Sequence changes at the interface of a nanobody and a DRTGG domain-containing protein

The target was a DRTGG domain-containing protein from an Armatimonadota bacterium, possibly one domain of a longer chain: MRWSDLVAALDATEAVSAPDFEFENCAAADLLSDILGTDKEDFVILTGQASPQAIRTAIAVGALGMVVVRGKHLPAETIALAENHGVPLAVTRLRMFETCVTAGEHLWTSPSIKS
The starting binder was a nanobody, a single antibody domain of 117 residues: QVQLVESGGGLVQSGDSLRLSCTASGRTFSLLMMGWYRQAPGKRRELVADITTGGKPAYADSVKGRFTISRDNTKDTVYLQMNSLKPEDTAVYYCNAFDTSEIEEYWGKGTQVTVSS

Modelled complex:
């Protein structure tokens, strides 16, 4: 799935953009300790956390990007960390459950393009 | 607990260089994401540079090309080499550590850097 497709599907606003990329999975959690414990690869984080610590956690686990749910305000420090480290960062007005369902529908149930 | 001790601040002239150091104690240094922040009078504290546990640096746009962050895990020390200093770089510079294993943040007491025109 492409990052740009996820952003569009979630009607999200990008706070930090980067060149488009593909990812294979999502890690959804509100506790940073749960995100820190993930063993996924090539994944995007879905979280209710808007703090700078969320970005530092994303960097530590090698996440490809982060989506913040519920339309939360992103502090300037959060945006600066993401920008400086090249971490794509977006905000959706959707709540966590709807965000996860939408991401899952596009990530795992999208039909292949027939040629 | 992590203790952070900064050094290397001072009064310099525009165009000069300074090197800041920050020594960490109390936790395994290789698990810390290290950084430098600065705060000028009447302004919010801002990120200057940070460096991951793996040694990958990142910089604020205002200092790119002039400042270099590095770390020496054998000395538990992070450095900020500041070249081509400008009066707008005048601030208290704070060392920051983020412990990725405990999700905790630590701050130094700061060191003053003053750049005269």
């Amino acid at each position: 799935m492409r990052w740009s497709d996820l952003v569009a599907a979630l009607d999200a606003t990008e706070a930090v953009s980067a060149p488009d990329f593909e990812f294979e999975n999502c890690a959804a959690a509100d506790l940073l300790s749960d995100i820190l414990g993930t063993d996924k690869e090539d994944f995007v984080i879905l979280t209710g956390q808007a703090s700078p610590q969320a970005i530092r956690t994303a960097i530590a686990v090698g996440a490809l990007g982060m989506v913040v749910v519920r339309g939360k305000h992103l502090p300037a420090e959060t945006i600066a960390l993401a920008e400086n480290h090249g971490v794509p960062l977006a905000v959706t007005r959707l709540r966590m459950f709807e965000t996860c369902v939408t991401a899952g529908e596009h990530l795992w149930t999208s039909p292949s393009i027939k040629s | 607990q992590v203790q952070l001790v900064e050094s290397g601040g001072g009064l310099v002239q525009s165009g000069d260089s300074l090197r800041l150091s920050c020594t960490a104690s109390g936790r395994t240094f290789s698990l810390l994401m290290m950084g430098w922040y600065r705060q000028a009078p009447g302004k919010r504290r801002e990120l200057v540079a940070d460096i991951t546990t793996g040694g990958k640096p990142a910089y604020a746009d205002s200092v790119k090309g002039r400042f270099t962050i590095s770390r020496d895990n054998t000395k538990d020390t992070v450095y900020l080499q500041m070249n081509s200093l400008k009066p707008e770089d005048t601030a208290v510079y704070y060392c920051n550590a983020f412990d990725t294993s405990e999700i905790e943040e630590y701050w130094g007491k700061g060191t003053q850097v003053t750049v005269s025109s």

Residues in both chains were numbered sequentially along the sequences shown, so the nanobody numbers do not follow an antibody scheme. The structures and the effects described here were all computed from a structural model; they are likely, but none has been verified by experiment.

The site lay on helices of the target. Leu32, Ser33 and Leu36 offered a largely nonpolar patch at one end, Gln53, Arg56, Thr57 and Ala60 formed the middle, and Leu81, Asn84 and His85 lay towards the other end, with the acidic Glu77 and Glu83 nearby. In the starting nanobody, the third CDR loop covered the first two regions. Its Ile103 sat against Leu32, Ser33 and Leu36, Thr100 against Ala60, and Phe98 against Gln53 and Arg56, while Asn96 hydrogen-bonded to Arg56 and Glu105 formed a salt bridge with it. Met33 in the first CDR touched Arg56 and His85. In the second CDR, Asp50 hydrogen-bonded to His85 and Ala58 rested on Asn84 and His85. Two framework residues also took part: Tyr37 hydrogen-bonded to Arg56, and Leu47 lay against Leu81 and Asn84.

The first mutant carried Y59N, in the second CDR. Its bond with the target was predicted to be about as strong as in the working design, which was left unchanged. Tyr59 had only grazed the target's Asn84, and Asn59 did the same. An aromatic ring was thus exchanged for a small polar group at a place where neither had much to act on, which probably explains the neutral result.

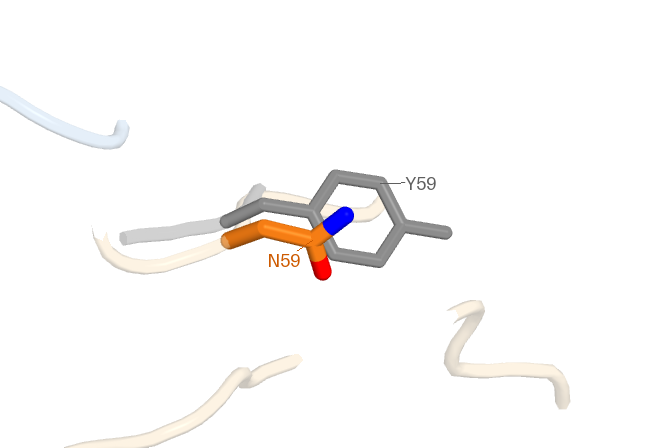
Close-up of Y59N, with the old side chain in gray and the new one in orange; no target residue (blue) is close enough to be drawn. The close-ups each come from a single predicted structure, whose polar contacts are dashed; the text goes by what most predictions agree on, which may be fewer bonds.

The next mutant joined F98S + E105K, both in the third CDR. Its predicted grip on the target was far looser than before, and neither swap was kept. Phe98 had covered the target's Gln53 and Arg56, and Glu105 had paired with the positive charge of Arg56. The model could not place the mutant with confidence. Lysine would set like charges near each other and serine would remove the ring, but the pair was tested together, so the loss could not be divided between them.

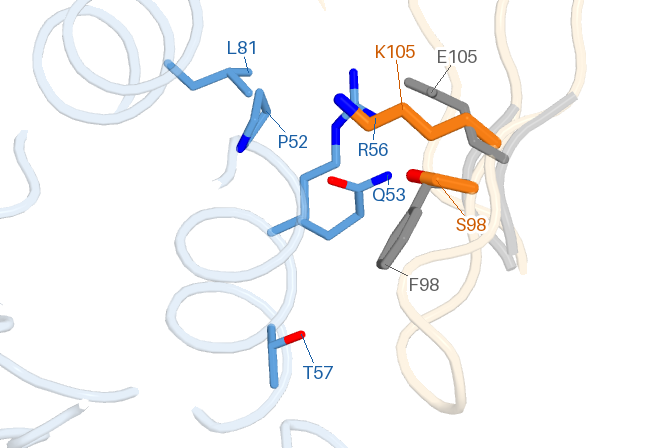
Close-up of F98S + E105K, laid onto the earlier design's pose, with target residues Pro52, Gln53, Arg56, Thr57 and Leu81.

M33L came next, in the first CDR. With this swap, the complex was predicted to be far less stable, and Met33 was retained. Met33 had touched the target's Arg56 and His85; with Leu33 the model gave no reliable placement. Both side chains are nonpolar and similar in size, so the contacts alone did not account for so large an effect.

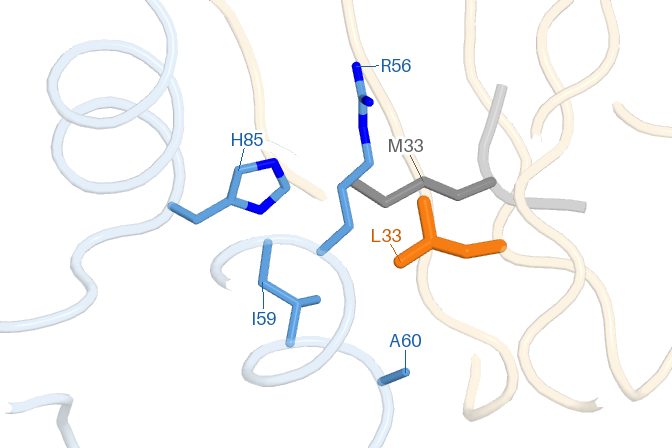
Close-up of M33L, with target residues Arg56, Ile59, Ala60 and His85.

The D50G mutant altered the second CDR. Its bond with the target was predicted to be much weaker than in the working design, so Asp50 stayed. This aspartate had both touched and hydrogen-bonded to the target's His85. Glycine has no side chain with which to do either, and the loss of that polar partner was the likely reason that a dependable pose disappeared.

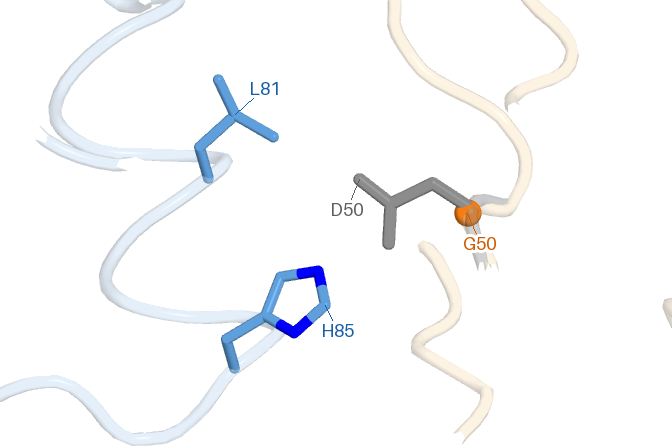
Close-up of D50G, laid onto the earlier design's pose, with target residues Leu81 and His85.

F98V returned to position 98, this time alone. The mutant's grip on the target was predicted to be far looser, and the swap was dropped. Phe98 lay over the target's Gln53 and Arg56. Valine is also nonpolar but smaller and without a ring, and the model no longer settled on a confident arrangement. The loss of aromatic surface beside Arg56 was a plausible cause.

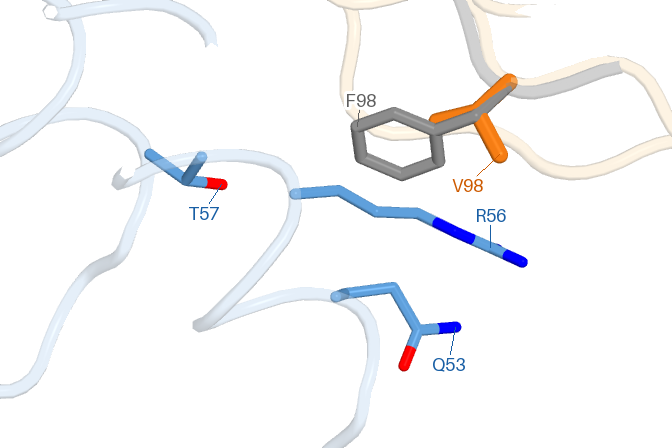
Close-up of F98V, laid onto the earlier design's pose, with target residues Gln53, Arg56 and Thr57.

In the T52K mutant, a short side chain of the second CDR became a long, charged one. The complex was predicted to be far less stable, and Thr52 was restored. Thr52 had made only marginal contact with the target's Ile59 and His85, yet the lysine mutant could not be placed reliably. The added length and charge were probably hard to accommodate near the nonpolar Ile59.

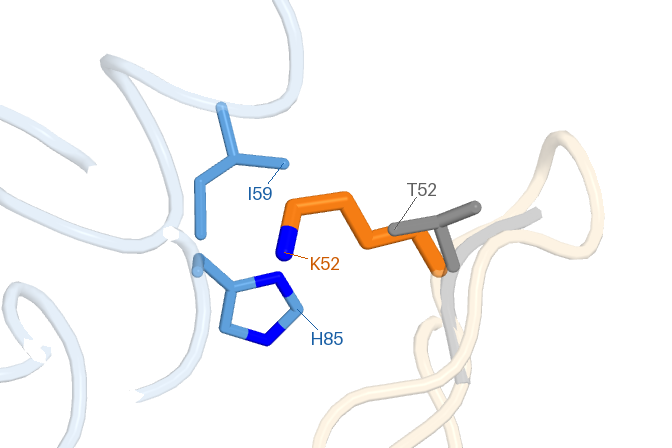
Close-up of T52K, laid onto the earlier design's pose, with target residues Ile59 and His85.

D50R + I103T changed the second and third CDRs together. The predicted bond with the target was much weaker than in the working design, which remained as it was. Asp50 had bonded to His85, and Ile103 had covered the target's Leu32, Ser33 and Leu36. The mutant reversed the charge at one site and put a smaller, more polar group at the other. Either could have done harm, but the joint test did not show which mattered, and the model offered no trustworthy pose.

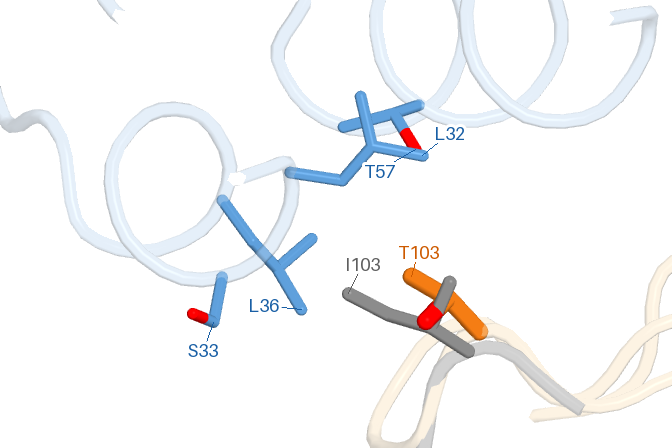
Close-up of I103T, laid onto the earlier design's pose, with target residues Leu32, Ser33, Leu36 and Thr57.

S101W + I103Y placed two large aromatic residues in the third CDR. The mutant's grip was predicted to be far looser than before, and both swaps were set aside. Ser101 had made no lasting contact with the target, whereas Ile103 had rested on Leu32, Ser33 and Leu36. No confident placement emerged for the pair. The added bulk may have disturbed the loop, but the fault could not be assigned to either residue.

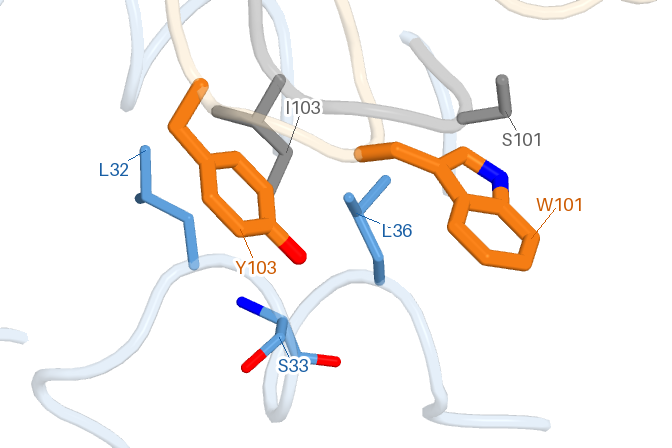
Close-up of S101W + I103Y, with target residues Leu32, Ser33 and Leu36.

E105D shortened an acidic side chain in the third CDR. The complex was predicted to be about as stable as before, and Glu105 was kept. Asp105 preserved the salt bridge with the target's Arg56 and also hydrogen-bonded to Gln53. Keeping the negative charge probably mattered more than the small change in length, although the extra hydrogen bond brought no clear predicted gain.

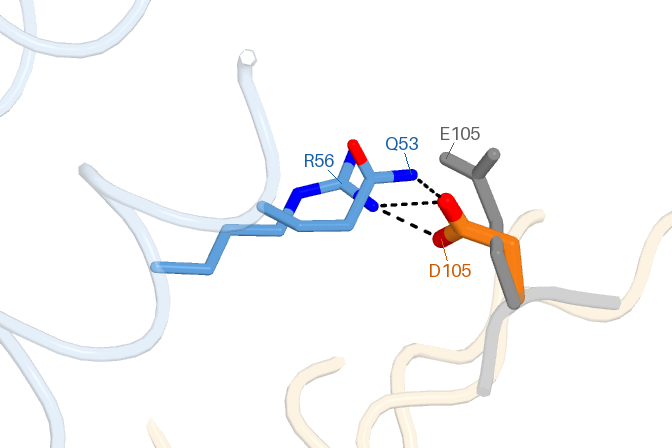
Close-up of E105D, with target residues Gln53 and Arg56.

T100F put an aromatic ring in the middle of the third CDR. The mutant's bond with the target was predicted to be much stronger than in the working design, and Phe100 was carried forward. Thr100 had touched only the target's Ala60; Phe100 covered both Ala60 and Arg56. Glu105 also gained a hydrogen bond to Gln53. The larger nonpolar surface was the likely source of the improvement.

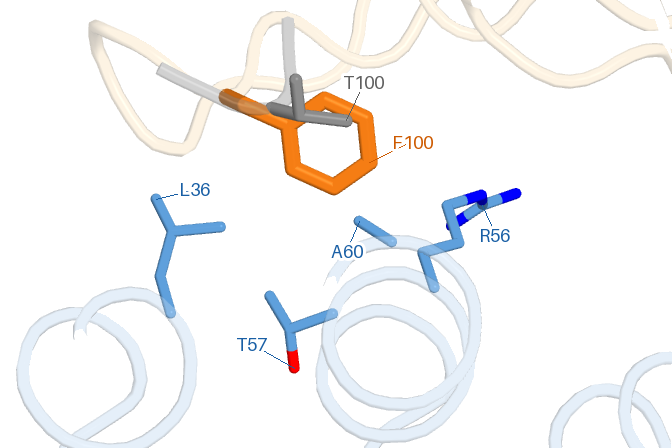
Close-up of T100F, with target residues Leu36, Arg56, Thr57 and Ala60.

I103F was then tested on the design containing Phe100. Its predicted grip on the target was tighter than before, a plain gain, and Phe103 joined the working design. At this stage Ile103 rested on the target's Leu32 and Ser33; Phe103 held both and reached Leu36 as well. A broader nonpolar side chain probably suited this greasy patch.

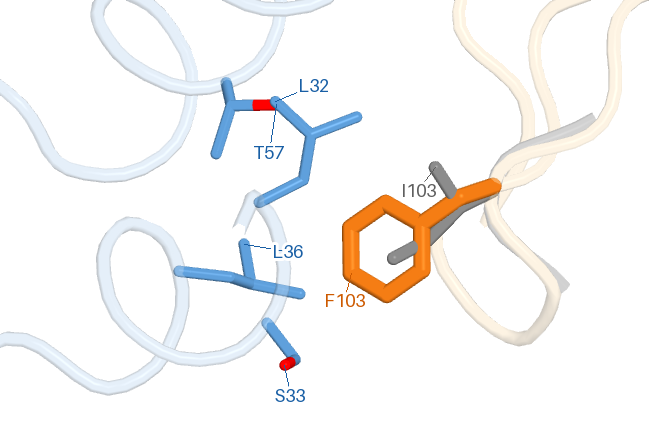
Close-up of I103F, with target residues Leu32, Ser33, Leu36 and Thr57.

F103N replaced that new phenylalanine with a small polar residue. The complex was predicted to be far less stable, and Phe103 was kept. The ring had covered Leu32, Ser33 and Leu36, and the asparagine mutant had no confident pose. Asparagine offers little nonpolar surface to the two leucines, which would explain the result.

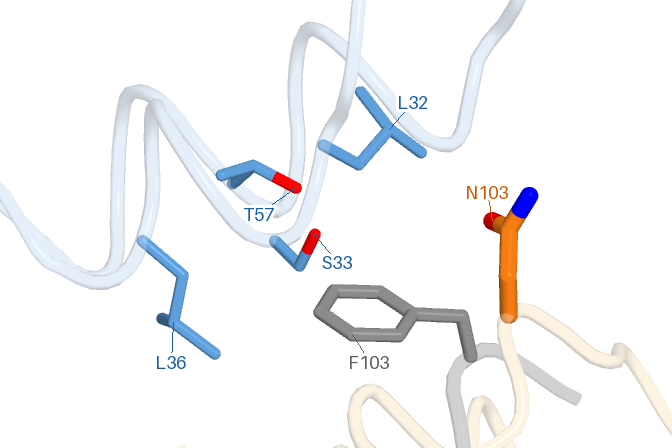
Close-up of F103N, with target residues Leu32, Ser33, Leu36 and Thr57.

A58L enlarged a small residue of the second CDR. The predicted bond with the target was much weaker than in the working design, and Ala58 stayed. Ala58 had rested on the target's Asn84 and His85, but Leu58 kept only His85. Nearby, Met33 lost His85, and Leu47 exchanged Leu81 for Asn84. The extra bulk had probably shifted its neighbours.

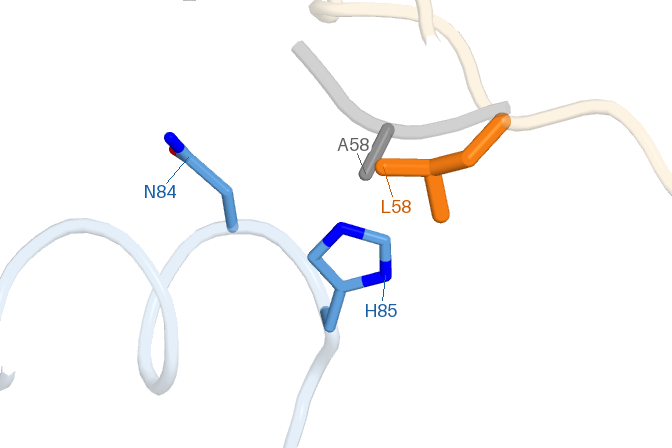
Close-up of A58L, with target residues Asn84 and His85.

P57T changed the residue just before Ala58. The mutant's grip was predicted to be far looser than before, and Pro57 was retained. Neither Pro57 nor Thr57 touched the target steadily, though Met33 lost His85 while Leu47 gained Asn84. Proline is more rigid than threonine, so an indirect effect through the loop was possible, but the contacts did not establish it.

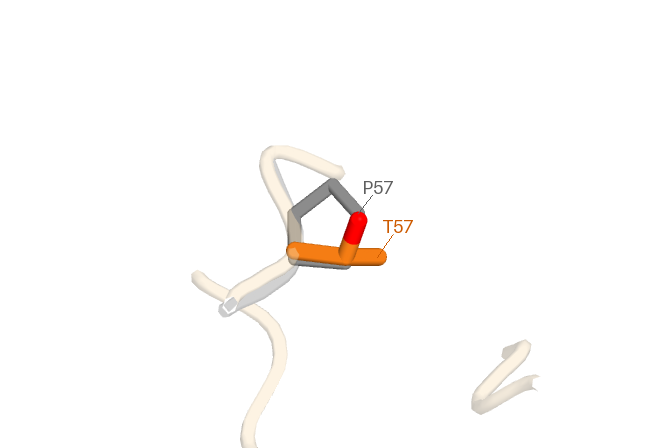
Close-up of P57T; no target residue is close enough to be drawn.

A58S made a more modest change at position 58. The complex was predicted to be less stable, a plain loss rather than a large one, and Ala58 again remained. Ser58 kept the contacts with the target's Asn84 and His85 and even added a hydrogen bond to His85. The contacts therefore did not explain the loss.

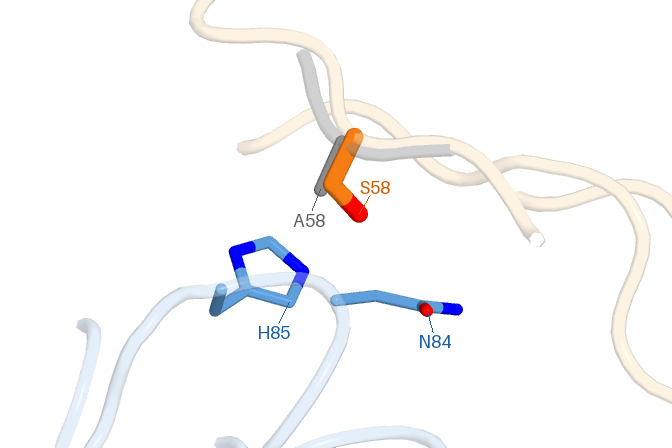
Close-up of A58S, with target residues Asn84 and His85.

M33H + N96M paired a swap in the first CDR with one in the third. The bond with the target was predicted to be stronger than in the working design, a plain gain, and both swaps were carried forward. Met33 had touched Arg56 and His85, while His33 touched only Arg56. Asn96, by then only grazing Arg56, gave way to Met96, which lay firmly against it. The fuller contact from Met96 may have helped, but the two swaps were never separated.

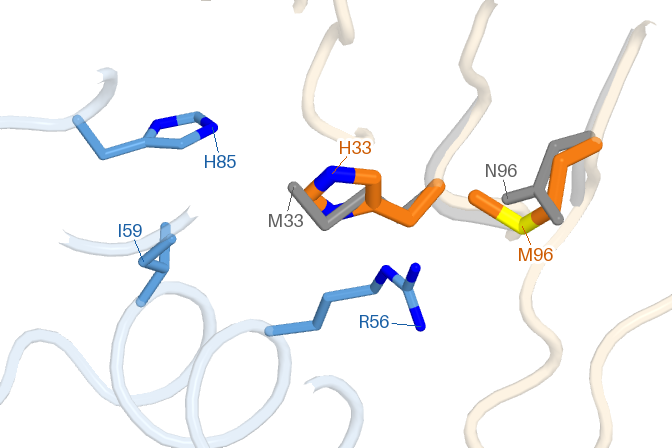
Close-up of M33H + N96M, with target residues Arg56, Ile59 and His85.

F100Q removed the ring introduced earlier at position 100. The mutant's predicted grip on the target was far looser, and Phe100 was kept. By this stage Phe100 covered Leu36, Arg56, Thr57 and Ala60. With glutamine the model found no dependable pose, probably because a polar chain was a poor substitute for the ring's nonpolar surface.

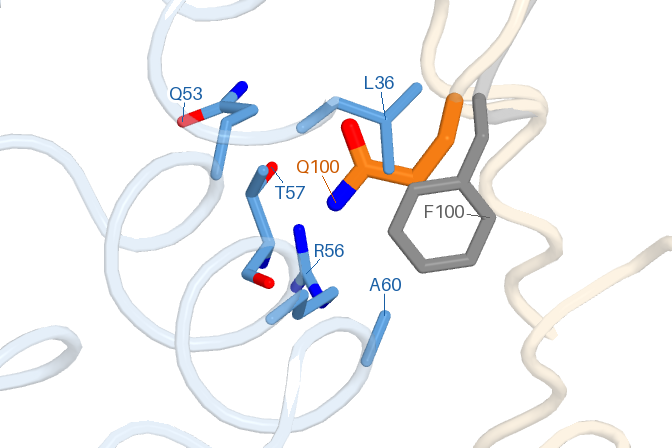
Close-up of F100Q, laid onto the earlier design's pose, with target residues Leu36, Gln53, Arg56, Thr57 and Ala60.

F98M tested a flexible nonpolar chain in place of Phe98. The complex was predicted to be far less stable, and the swap was rejected. Phe98 still lay over the target's Gln53 and Arg56, and Met98 could not be placed there with confidence. Since methionine is itself nonpolar and fairly large, the missing aromatic ring was the likeliest reason.

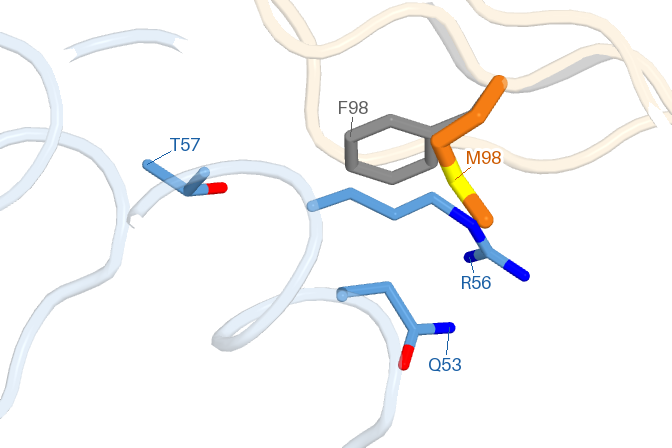
Close-up of F98M, laid onto the earlier design's pose, with target residues Gln53, Arg56 and Thr57.

The best design overall therefore carried M33H, N96M, T100F and I103F, and its predicted binding was much stronger than that of the starting nanobody: QVQLVESGGGLVQSGDSLRLSCTASGRTFSLLHMGWYRQAPGKRRELVADITTGGKPAYADSVKGRFTISRDNTKDTVYLQMNSLKPEDTAVYYCMAFDFSEFEEYWGKGTQVTVSS

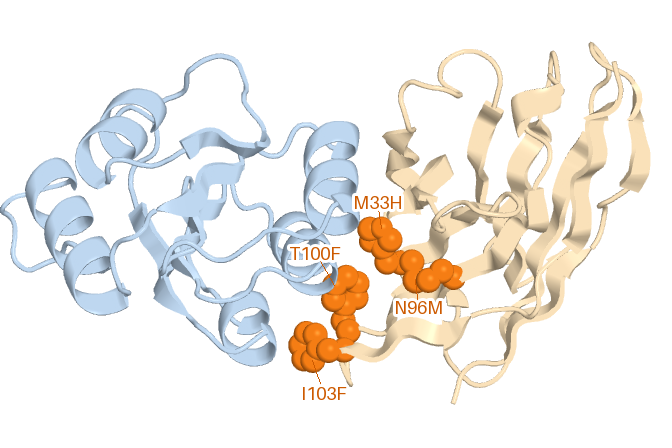
The whole final complex, with the target in pale blue, the binder in pale orange and the side chains that differ from the start as orange spheres.

Taken together, the predictions favored a binder whose third CDR covers the target's Arg56 and the nonpolar surface beside it. Position 98 called for phenylalanine: valine and methionine each failed alone, and serine failed alongside a second swap. Position 100 also favored phenylalanine, over both threonine and glutamine. Position 103, facing Leu32, Ser33 and Leu36, favored phenylalanine over isoleucine and did not tolerate asparagine; threonine and tyrosine were tried there only in company, so their own effects remain open. Position 105 suited an acid, as glutamate and aspartate were predicted to be equivalent beside Arg56, while lysine was seen only with F98S.

Around His85, the predictions favored aspartate at position 50, since glycine was costly; arginine there was not tested alone. Position 58 favored alanine over both serine and leucine, which suggests little tolerance for anything larger. Thr52 and Pro57 were best left alone, even though neither made firm contact. Histidine at 33 and methionine at 96 are best treated as a pair, because only their joint effect was predicted, while leucine at 33 was unfavorable. The changes to avoid were therefore loss of the rings at 98, 100 and 103, loss of the aspartate at 50, a long charged chain at 52 and added bulk at 58. The final model also left two acidic residues of the binder near acids of the target, Asp61 by Glu83 and Glu105 by Glu77, so further negative charge in those areas would probably be unwelcome.